# Designing a minibinder for the Bradyrhizobium head-closure protein

Target, the head-closure protein from Bradyrhizobium: MAINLDVLLQSPIFDFWAVDCTFVPLKSQPSASSYPGRGILNTYSTDVTALDGSLYSDQRTILDIRESEFAVLPMQNDHVIIPVDCNNVPKGEYQIVDAVSDGGGQTMLTIRKYETVI

Starting binder: NDYVTVEELIEMLLEIASYMEDEEEAKRFVKRNTRYFRMFEKHPHNLKKEKKVKKILLKALEELEKEANQ

Here is the predicted structure of the unmutated complex.
């Protein structure tokens, strides 16, 4: 096949949906400066049964990244700064709490809002 | 309003993958993008995003079909 699906499909998906990020490699590269990157930001919720039997909504925020775009992959306890989402809604700084490769060149970063109390 | 279902996106993805010669690469391609599309099942519908993803897939299919028919 002469068609390049990365050019035709995968790159346009990321170009269209990805938001600009700044990665802060606190754990992965402790001596390195923050660096620019991008990812697809999604937030979703699931119902969870608490130990007392009540239901509550658990929210997860996922930042999908392409592994080929990183010299050193972001990892747990790195931070990522996301100024706005794809709808220009302000977001902020997040801690990476989990990083799971899909085995096909993408990594799902589970992120949680990093709260600064001042 | 036009709804886009994950099943519809997966069907288009499988049709795109049918043009791939490497079976292992095709499986990774399908698995990767299926996981991406399933994110739409986990939160309120955003018709703008869903329609744009469908348009990207349609464009890819059109180009693949065009080359195959040369």
């Amino acid at each position: 096949m002469a068609i390049n699906l990365d050019v035709l499909l995968q790159s346009p998906i990321f170009d269209f949906w990805a938001v600009d990020c700044t990665f802060v490699p606190l754990k992965s590269q402790p001596s390195a400066s923050s660096y620019p990157g991008r990812g697809i930001l999604n937030t979703y919720s699931t119902d969870v049964t608490a130990l007392d039997g009540s239901l509550y909504s658990d929210q997860r925020t996922i930042l999908d990244i392409r592994e080929s775009e990183f010299a050193v992959l972001p990892m747990q306890n790195d931070h990522v700064i996301i100024p706005v989402d794809c709808n220009n809604v302000p977001k902020g700084e997040y801690q990476i709490v989990d990083a799971v490769s899909d085995g096909g060149g993408q990594t799902m970063l589970t992120i949680r809002k990093y709260e600064t109390v001042i | 309003n036009d709804y886009v279902t994950v099943e519809e996106l997966i069907e288009m993805l499988l049709e795109i993958a049918s043009y791939m010669e490497d079976e292992e690469e095709a499986k990774r391609f399908v698995k990767r993008n299926t996981r991406y599309f399933r994110m739409f099942e986990k939160h309120p519908h955003n018709l703008k995003k869903e329609k744009k993803v469908k348009k990207i897939l349609l464009k890819a299919l059109e180009e693949l079909e065009k080359e195959a028919n040369q």

All structures and binding effects here are computed predictions that only experiments could confirm.

## 1. Mutant A60W

Does binding survive A60W intact? No, it is predicted to weaken. In binder helix 3, Ala60 rests against the target's Leu8 and Leu9. Tryptophan keeps both contacts and hydrogen-bonds to the Leu8 backbone, but binder Ile56 loses target Ile13 and binder Glu63 loses Leu8. The bulky ring may disturb its neighbours' fit.

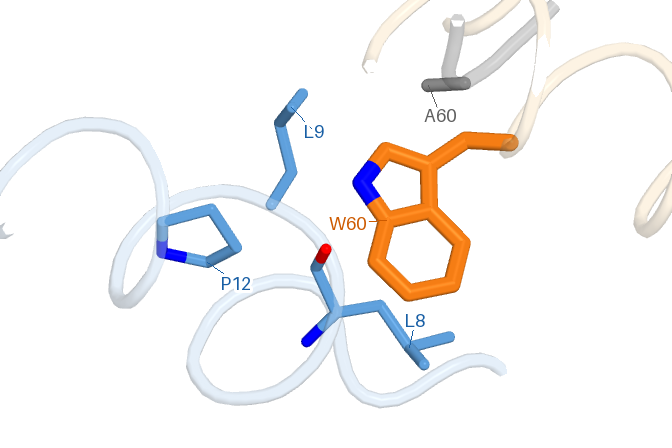
A60W beside target Leu8, Leu9 and Pro12, with the old side chain gray, the new one orange and target residues blue. Each close-up shows one of several predicted models, with close polar atoms joined by dashes; some don't hold up in repeat predictions, and the text doesn't count them.

## 2. Mutant I16W

What is the expected binding outcome of I16W? Probably greatly diminished binding. Ile16, in binder helix 1, touches target Leu5, whereas the mutant cannot be placed reliably on the target. Tryptophan may be too large for this hydrophobic spot.

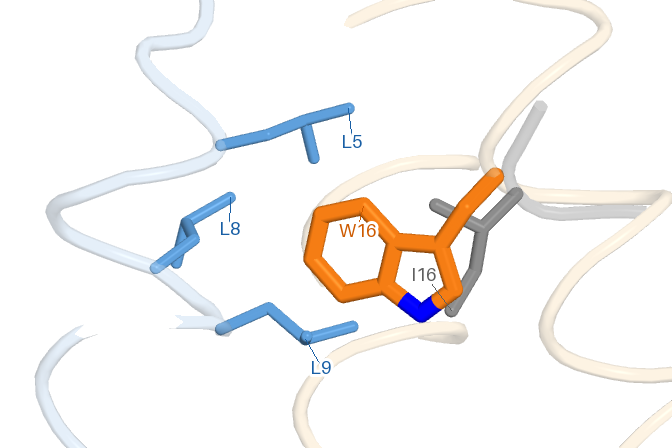
I16W laid onto the earlier design's pose, near target Leu5, Leu8 and Leu9.

## 3. Mutant Y36R

If we swap in Y36R, does the binder hold onto the target any differently? Yes, its predicted hold is far weaker. Tyr36, in binder helix 2, lies against target Ile13, Trp17 and Ile40. With arginine, no dependable binding arrangement emerges, suggesting that the starting design relies on the ring to cover this hydrophobic patch.

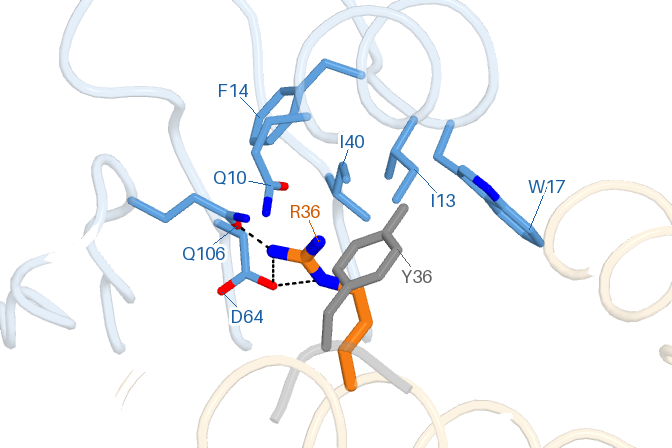
Y36R among target residues including Ile13, Trp17, Ile40 and Asp64.

## 4. Mutant M39A

Should I prioritize M39A when choosing which binders to make? No particular reason; predicted binding is about the same. Alanine retains methionine's contact from helix 2 to target Asn42, so the long side chain appears dispensable here. Elsewhere, contacts are traded: binder Phe40 gains target Ile40 and Cys86, while binder Tyr36 loses target Ile13.

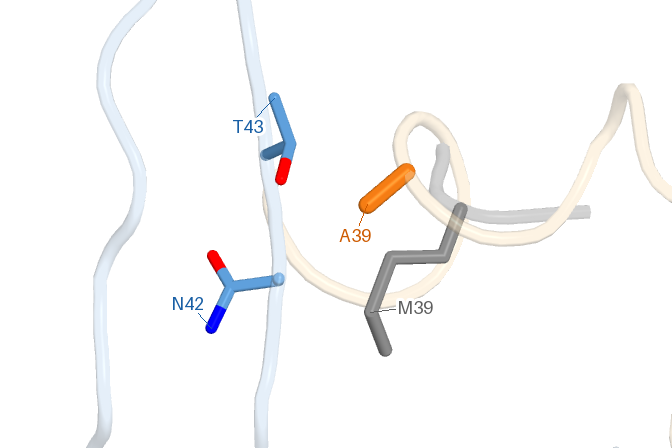
M39A near target Asn42 and Thr43, with the old binder laid onto the new pose.

## 5. Mutant R28L

Does binding survive R28L intact? Yes, it is predicted to stay much the same. Arg28, in binder helix 2, only grazes target Gly103 and Gly104, and leucine merely brushes target Asp102. Such marginal contact may explain why removing the charge matters little.

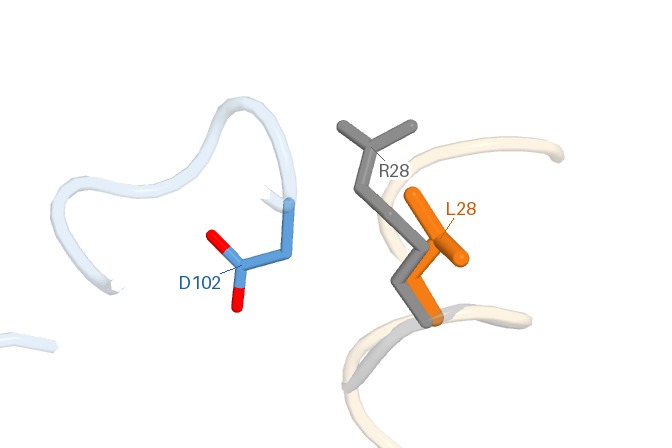
R28L near target Asp102, with the old binder laid onto the new pose.

## 6. Mutant F29L

What is the expected binding outcome of F29L? Probably greatly improved binding, and this mutant replaces the starting design as the current lead. Phe29, in binder helix 2, touches target Leu5 and Leu9; leucine keeps only Leu9. Meanwhile, binder Arg28 gains target Gly103 and binder Phe40 gains target Phe16. The smaller hydrophobic side chain may let the whole helix settle more favorably.

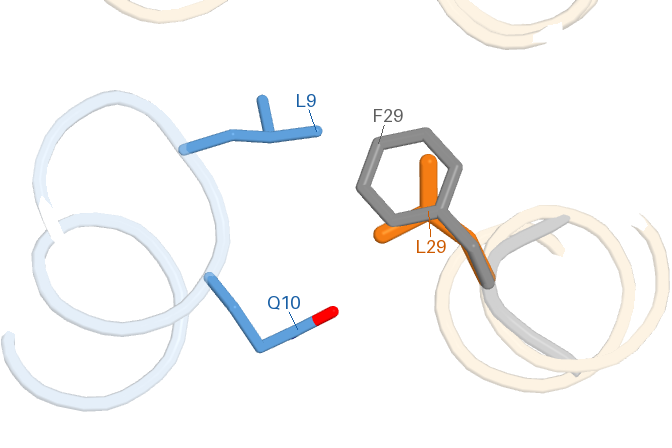
F29L near target Leu9 and Gln10, with the old binder laid onto the new pose.

## 7. Mutant R35K

If we swap in R35K, does the binder hold on any differently? Not really; modelled binding is much as before. At this helix 2 position, arginine and lysine both form a salt bridge with target Asp64, so either positive side chain seems adequate. The current lead keeps Arg35.

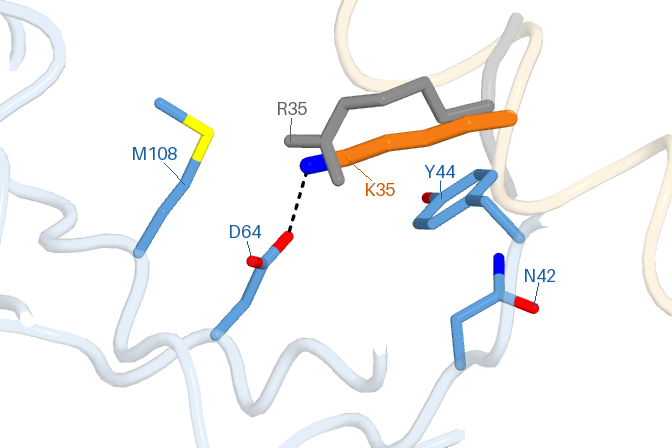
R35K beside target Asn42, Tyr44, Asp64 and Met108.

## 8. Mutant R32Y

Should I prioritize R32Y? No, deprioritize it; predicted binding falls. Arg32, in binder helix 2, hydrogen-bonds to target Gln10, touches Gln106 and forms a salt bridge with Asp102. Tyrosine still meets Gln106 and hydrogen-bonds to Asp102, but loses Gln10 and the charge pairing. A neutral ring probably suits this polar, acidic site less well.

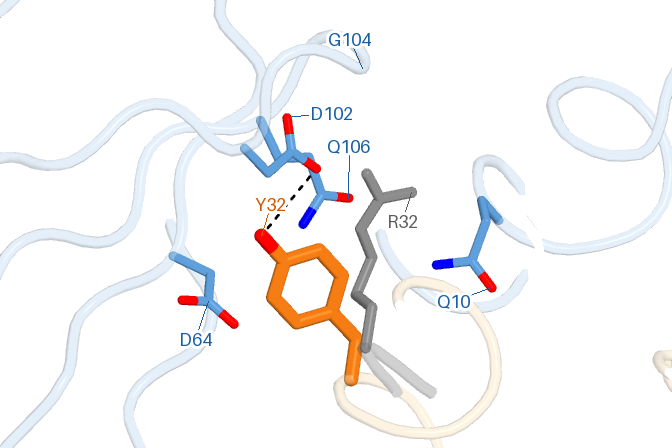
R32Y among target residues including Gln10, Asp102 and Gln106.

## 9. Mutant V53I

Does binding survive V53I intact? Yes, and it is predicted to improve. In the current lead, Val53 of helix 3 touches target Phe16. Isoleucine, one carbon larger, also reaches Trp17. Fuller coverage of this aromatic pair plausibly outweighs binder Ile56 losing target Ile13. The substitution joins F29L in the current lead.

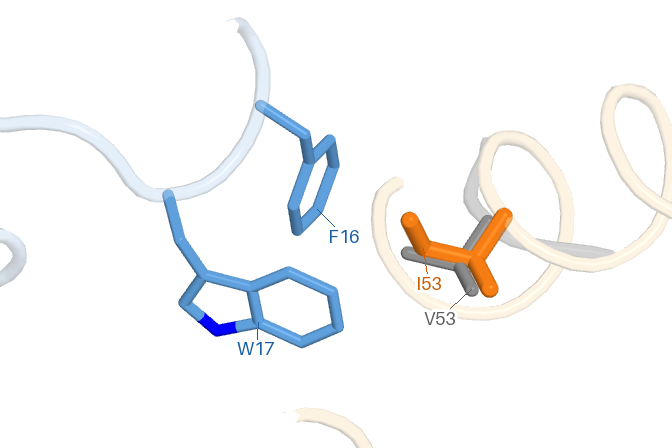
V53I beside target Phe16 and Trp17.

## 10. Mutant N33M

If we swap in N33M, does the binder's hold change? Yes, it is predicted to loosen. Asn33, in binder helix 2, hydrogen-bonds to target Gln10. Methionine rests against Gln10 and Ile13 without that bond, and surrounding contacts rearrange. The added nonpolar contact apparently cannot replace a well-placed polar partner.

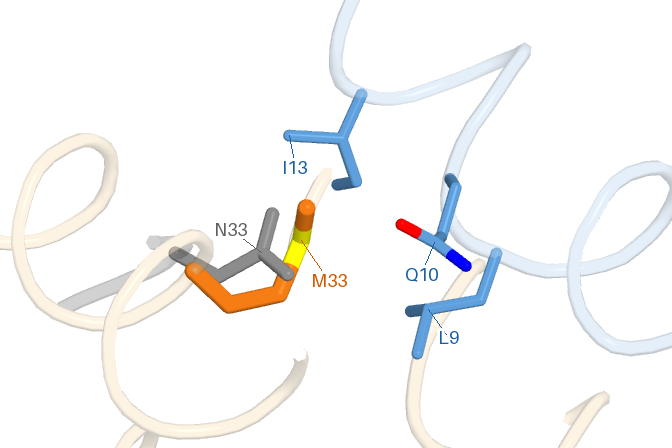
N33M beside target Leu9, Gln10 and Ile13.

## 11. Mutant K42S

Should I prioritize making K42S? No; computed binding falls. Lys42, in binder helix 2, hydrogen-bonds to target Asn42 and the backbone of Thr43. Serine makes no lasting contact with the target. Although polar, it is probably too short to span the gap.

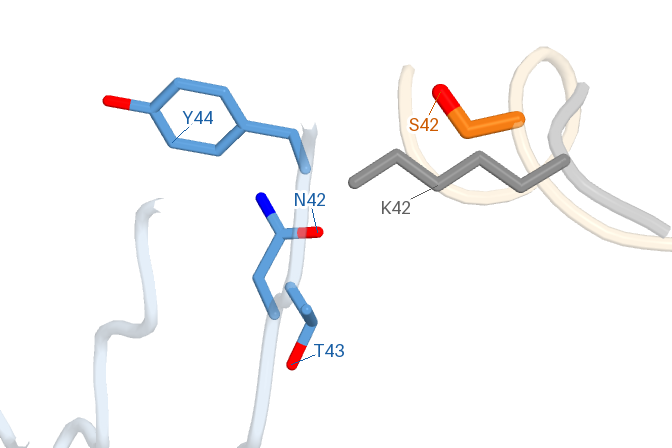
K42S near target Asn42, Thr43 and Tyr44.

## 12. Mutant L13M

Does binding survive L13M intact? Yes, with little predicted change. Leu13, in binder helix 1, scarcely reaches target Leu9, while methionine makes fuller contact. That gain may be offset as binder Phe37 loses target Ile13 and Trp17, and binder Ile53 also loses Trp17. The current lead keeps leucine.

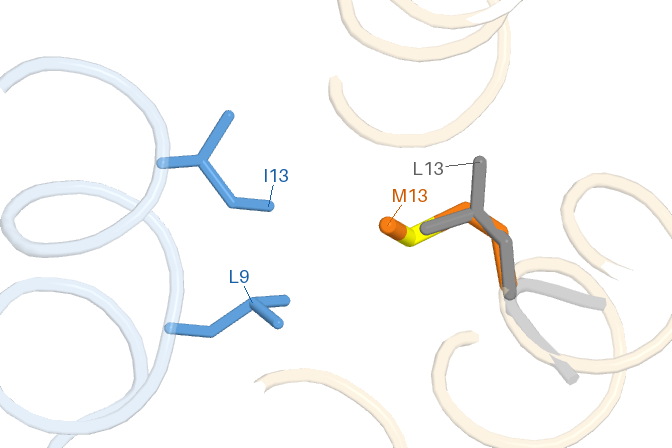
L13M near target Leu9 and Ile13.

## 13. Mutant F37R

What is the expected binding outcome of F37R? Probably sharply diminished binding. Phe37, in binder helix 2, nestles against target Ile13 and Trp17, whereas arginine finds no stable partner on the target. Binder Arg32 also loses target Gln10, and binder Phe40 loses target Phe16. A charge at this hydrophobic position probably unsettles the wider interface.

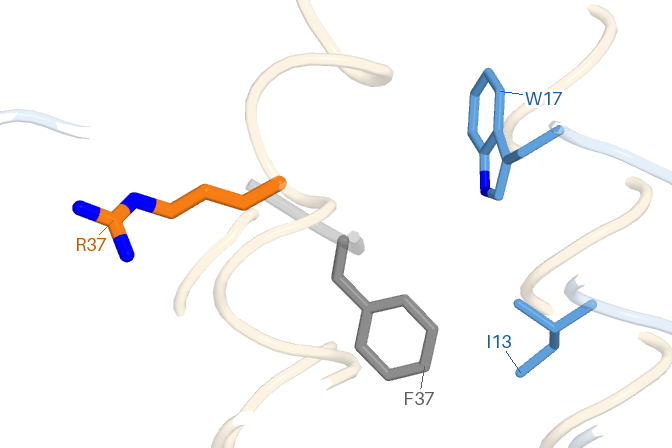
F37R beside target Ile13 and Trp17.

## 14. Mutant R35Y

If we swap in R35Y, does the binder hold on any differently? Yes, it loses much of its predicted hold. Tyrosine hydrogen-bonds to target Asn42 but gives up this helix 2 position's salt bridge with Asp64. Nearby, binder Tyr36 loses target Ile13 and Trp17, and binder Phe37 loses Ile13. Since lysine is tolerated, the lost charge, the rigid ring or both may be responsible.

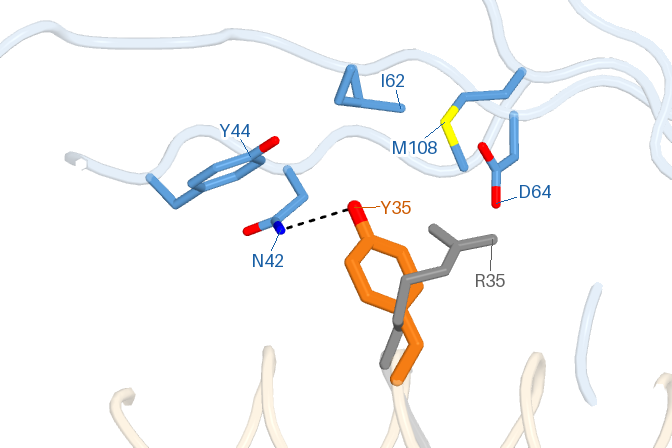
R35Y among target residues including Asn42, Tyr44 and Asp64.

## 15. Mutant Y36R on the current lead

Should I prioritize Y36R now that F29L and V53I are present? No particular reason; predicted binding is about the same, and the current lead keeps tyrosine. Here Tyr36 of helix 2 touches target Ile13, Trp17 and Ile40 and hydrogen-bonds to Asp64 and Gln106. Arginine keeps all these partners except Ile13 and forms a salt bridge with Asp64, while binder Arg35 loses its own and binder Arg32 loses target Gln10.

The same substitution is predicted to be very damaging in the starting design. The current lead may be seated well enough to accommodate it, a reminder that a substitution's effect depends on its background.

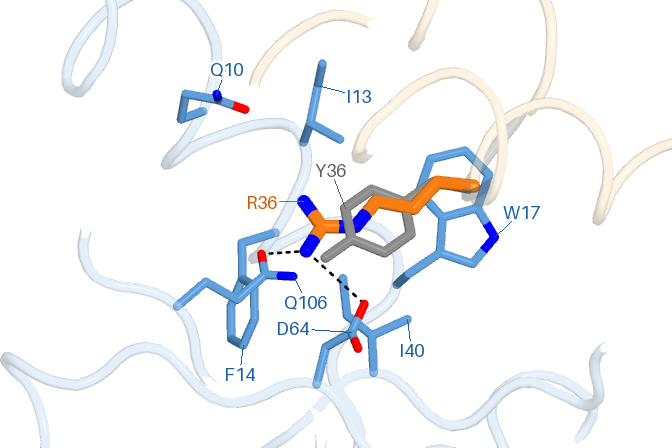
Y36R among target residues including Trp17, Ile40, Asp64 and Gln106.

## 16. Mutant L64A

Does binding survive L64A intact? No, it is expected to weaken. Leu64, in binder helix 3, covers target Ile3 and Leu5, while alanine only skims Ile3. Contacts also disappear farther away, including that between binder Ile16 and target Leu9. Leucine's bulk probably helps secure the target's hydrophobic N-terminal stretch.

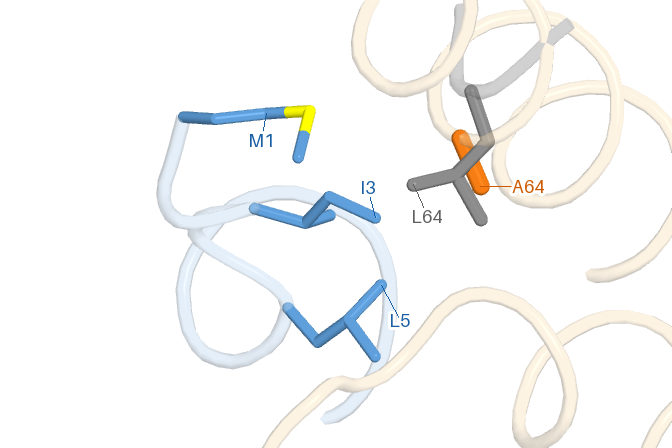
L64A near target Met1, Ile3 and Leu5.

## 17. Mutant K42M

What is the expected binding outcome of K42M? Probably diminished binding. Methionine reaches from helix 2 to target Thr43 but lacks lysine's hydrogen bonds to that residue's backbone and to Asn42. Together with K42S, this suggests that the position needs both length and a hydrogen-bond donor at its tip.

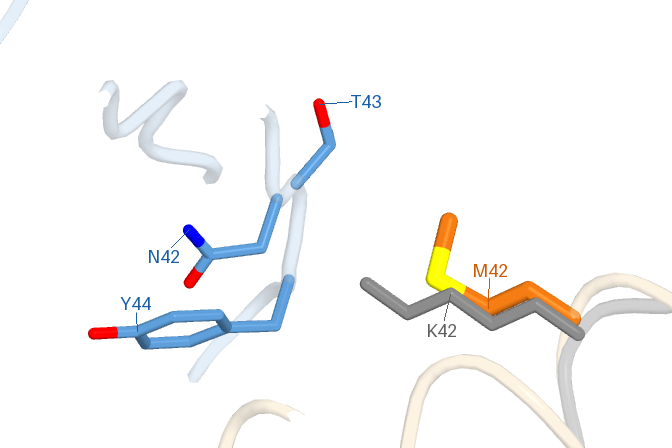
K42M near target Asn42, Thr43 and Tyr44.

## What does this target want from a binder?

The best design overall is F29L/V53I, with a confidently modelled interface and far better predicted binding than the start.

Final binder: NDYVTVEELIEMLLEIASYMEDEEEAKRLVKRNTRYFRMFEKHPHNLKKEKKIKKILLKALEELEKEANQ

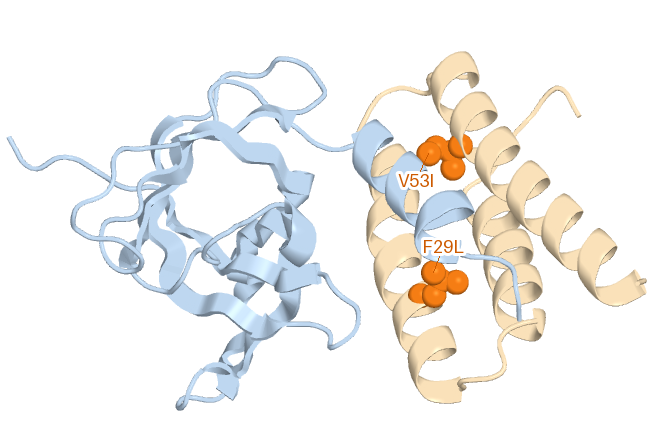
The final complex, with the target pale blue, the binder pale orange and the F29L/V53I side chains as orange spheres.

The predictions favor well-fitted hydrophobic side chains along the target's N-terminal region. Binder Ile16, Leu29 and Leu64 together cover target Ile3, Leu5 and Leu9, while binder Tyr36, Phe37, Phe40 and Ile53 cover target Ile13, Phe16 and Trp17. Size matters in both directions: leucine is preferred to phenylalanine at binder position 29, but isoleucine to valine at 53.

For the target's polar residues, the predictions favor matching partners on binder helix 2: Arg32 for Gln10 and Asp102, Asn33 for Gln10, arginine or lysine at 35 for Asp64, and Lys42 for Asn42 and Thr43.

They disfavor tryptophan at binder positions 16 and 60, tyrosine at 32 and 35, methionine at 33, arginine at 37, serine or methionine at 42, and alanine at 64. Positions 13, 28 and 39 tolerate the substitutions tried. At 36, tyrosine is the safer choice, since arginine is tolerated only in the improved background.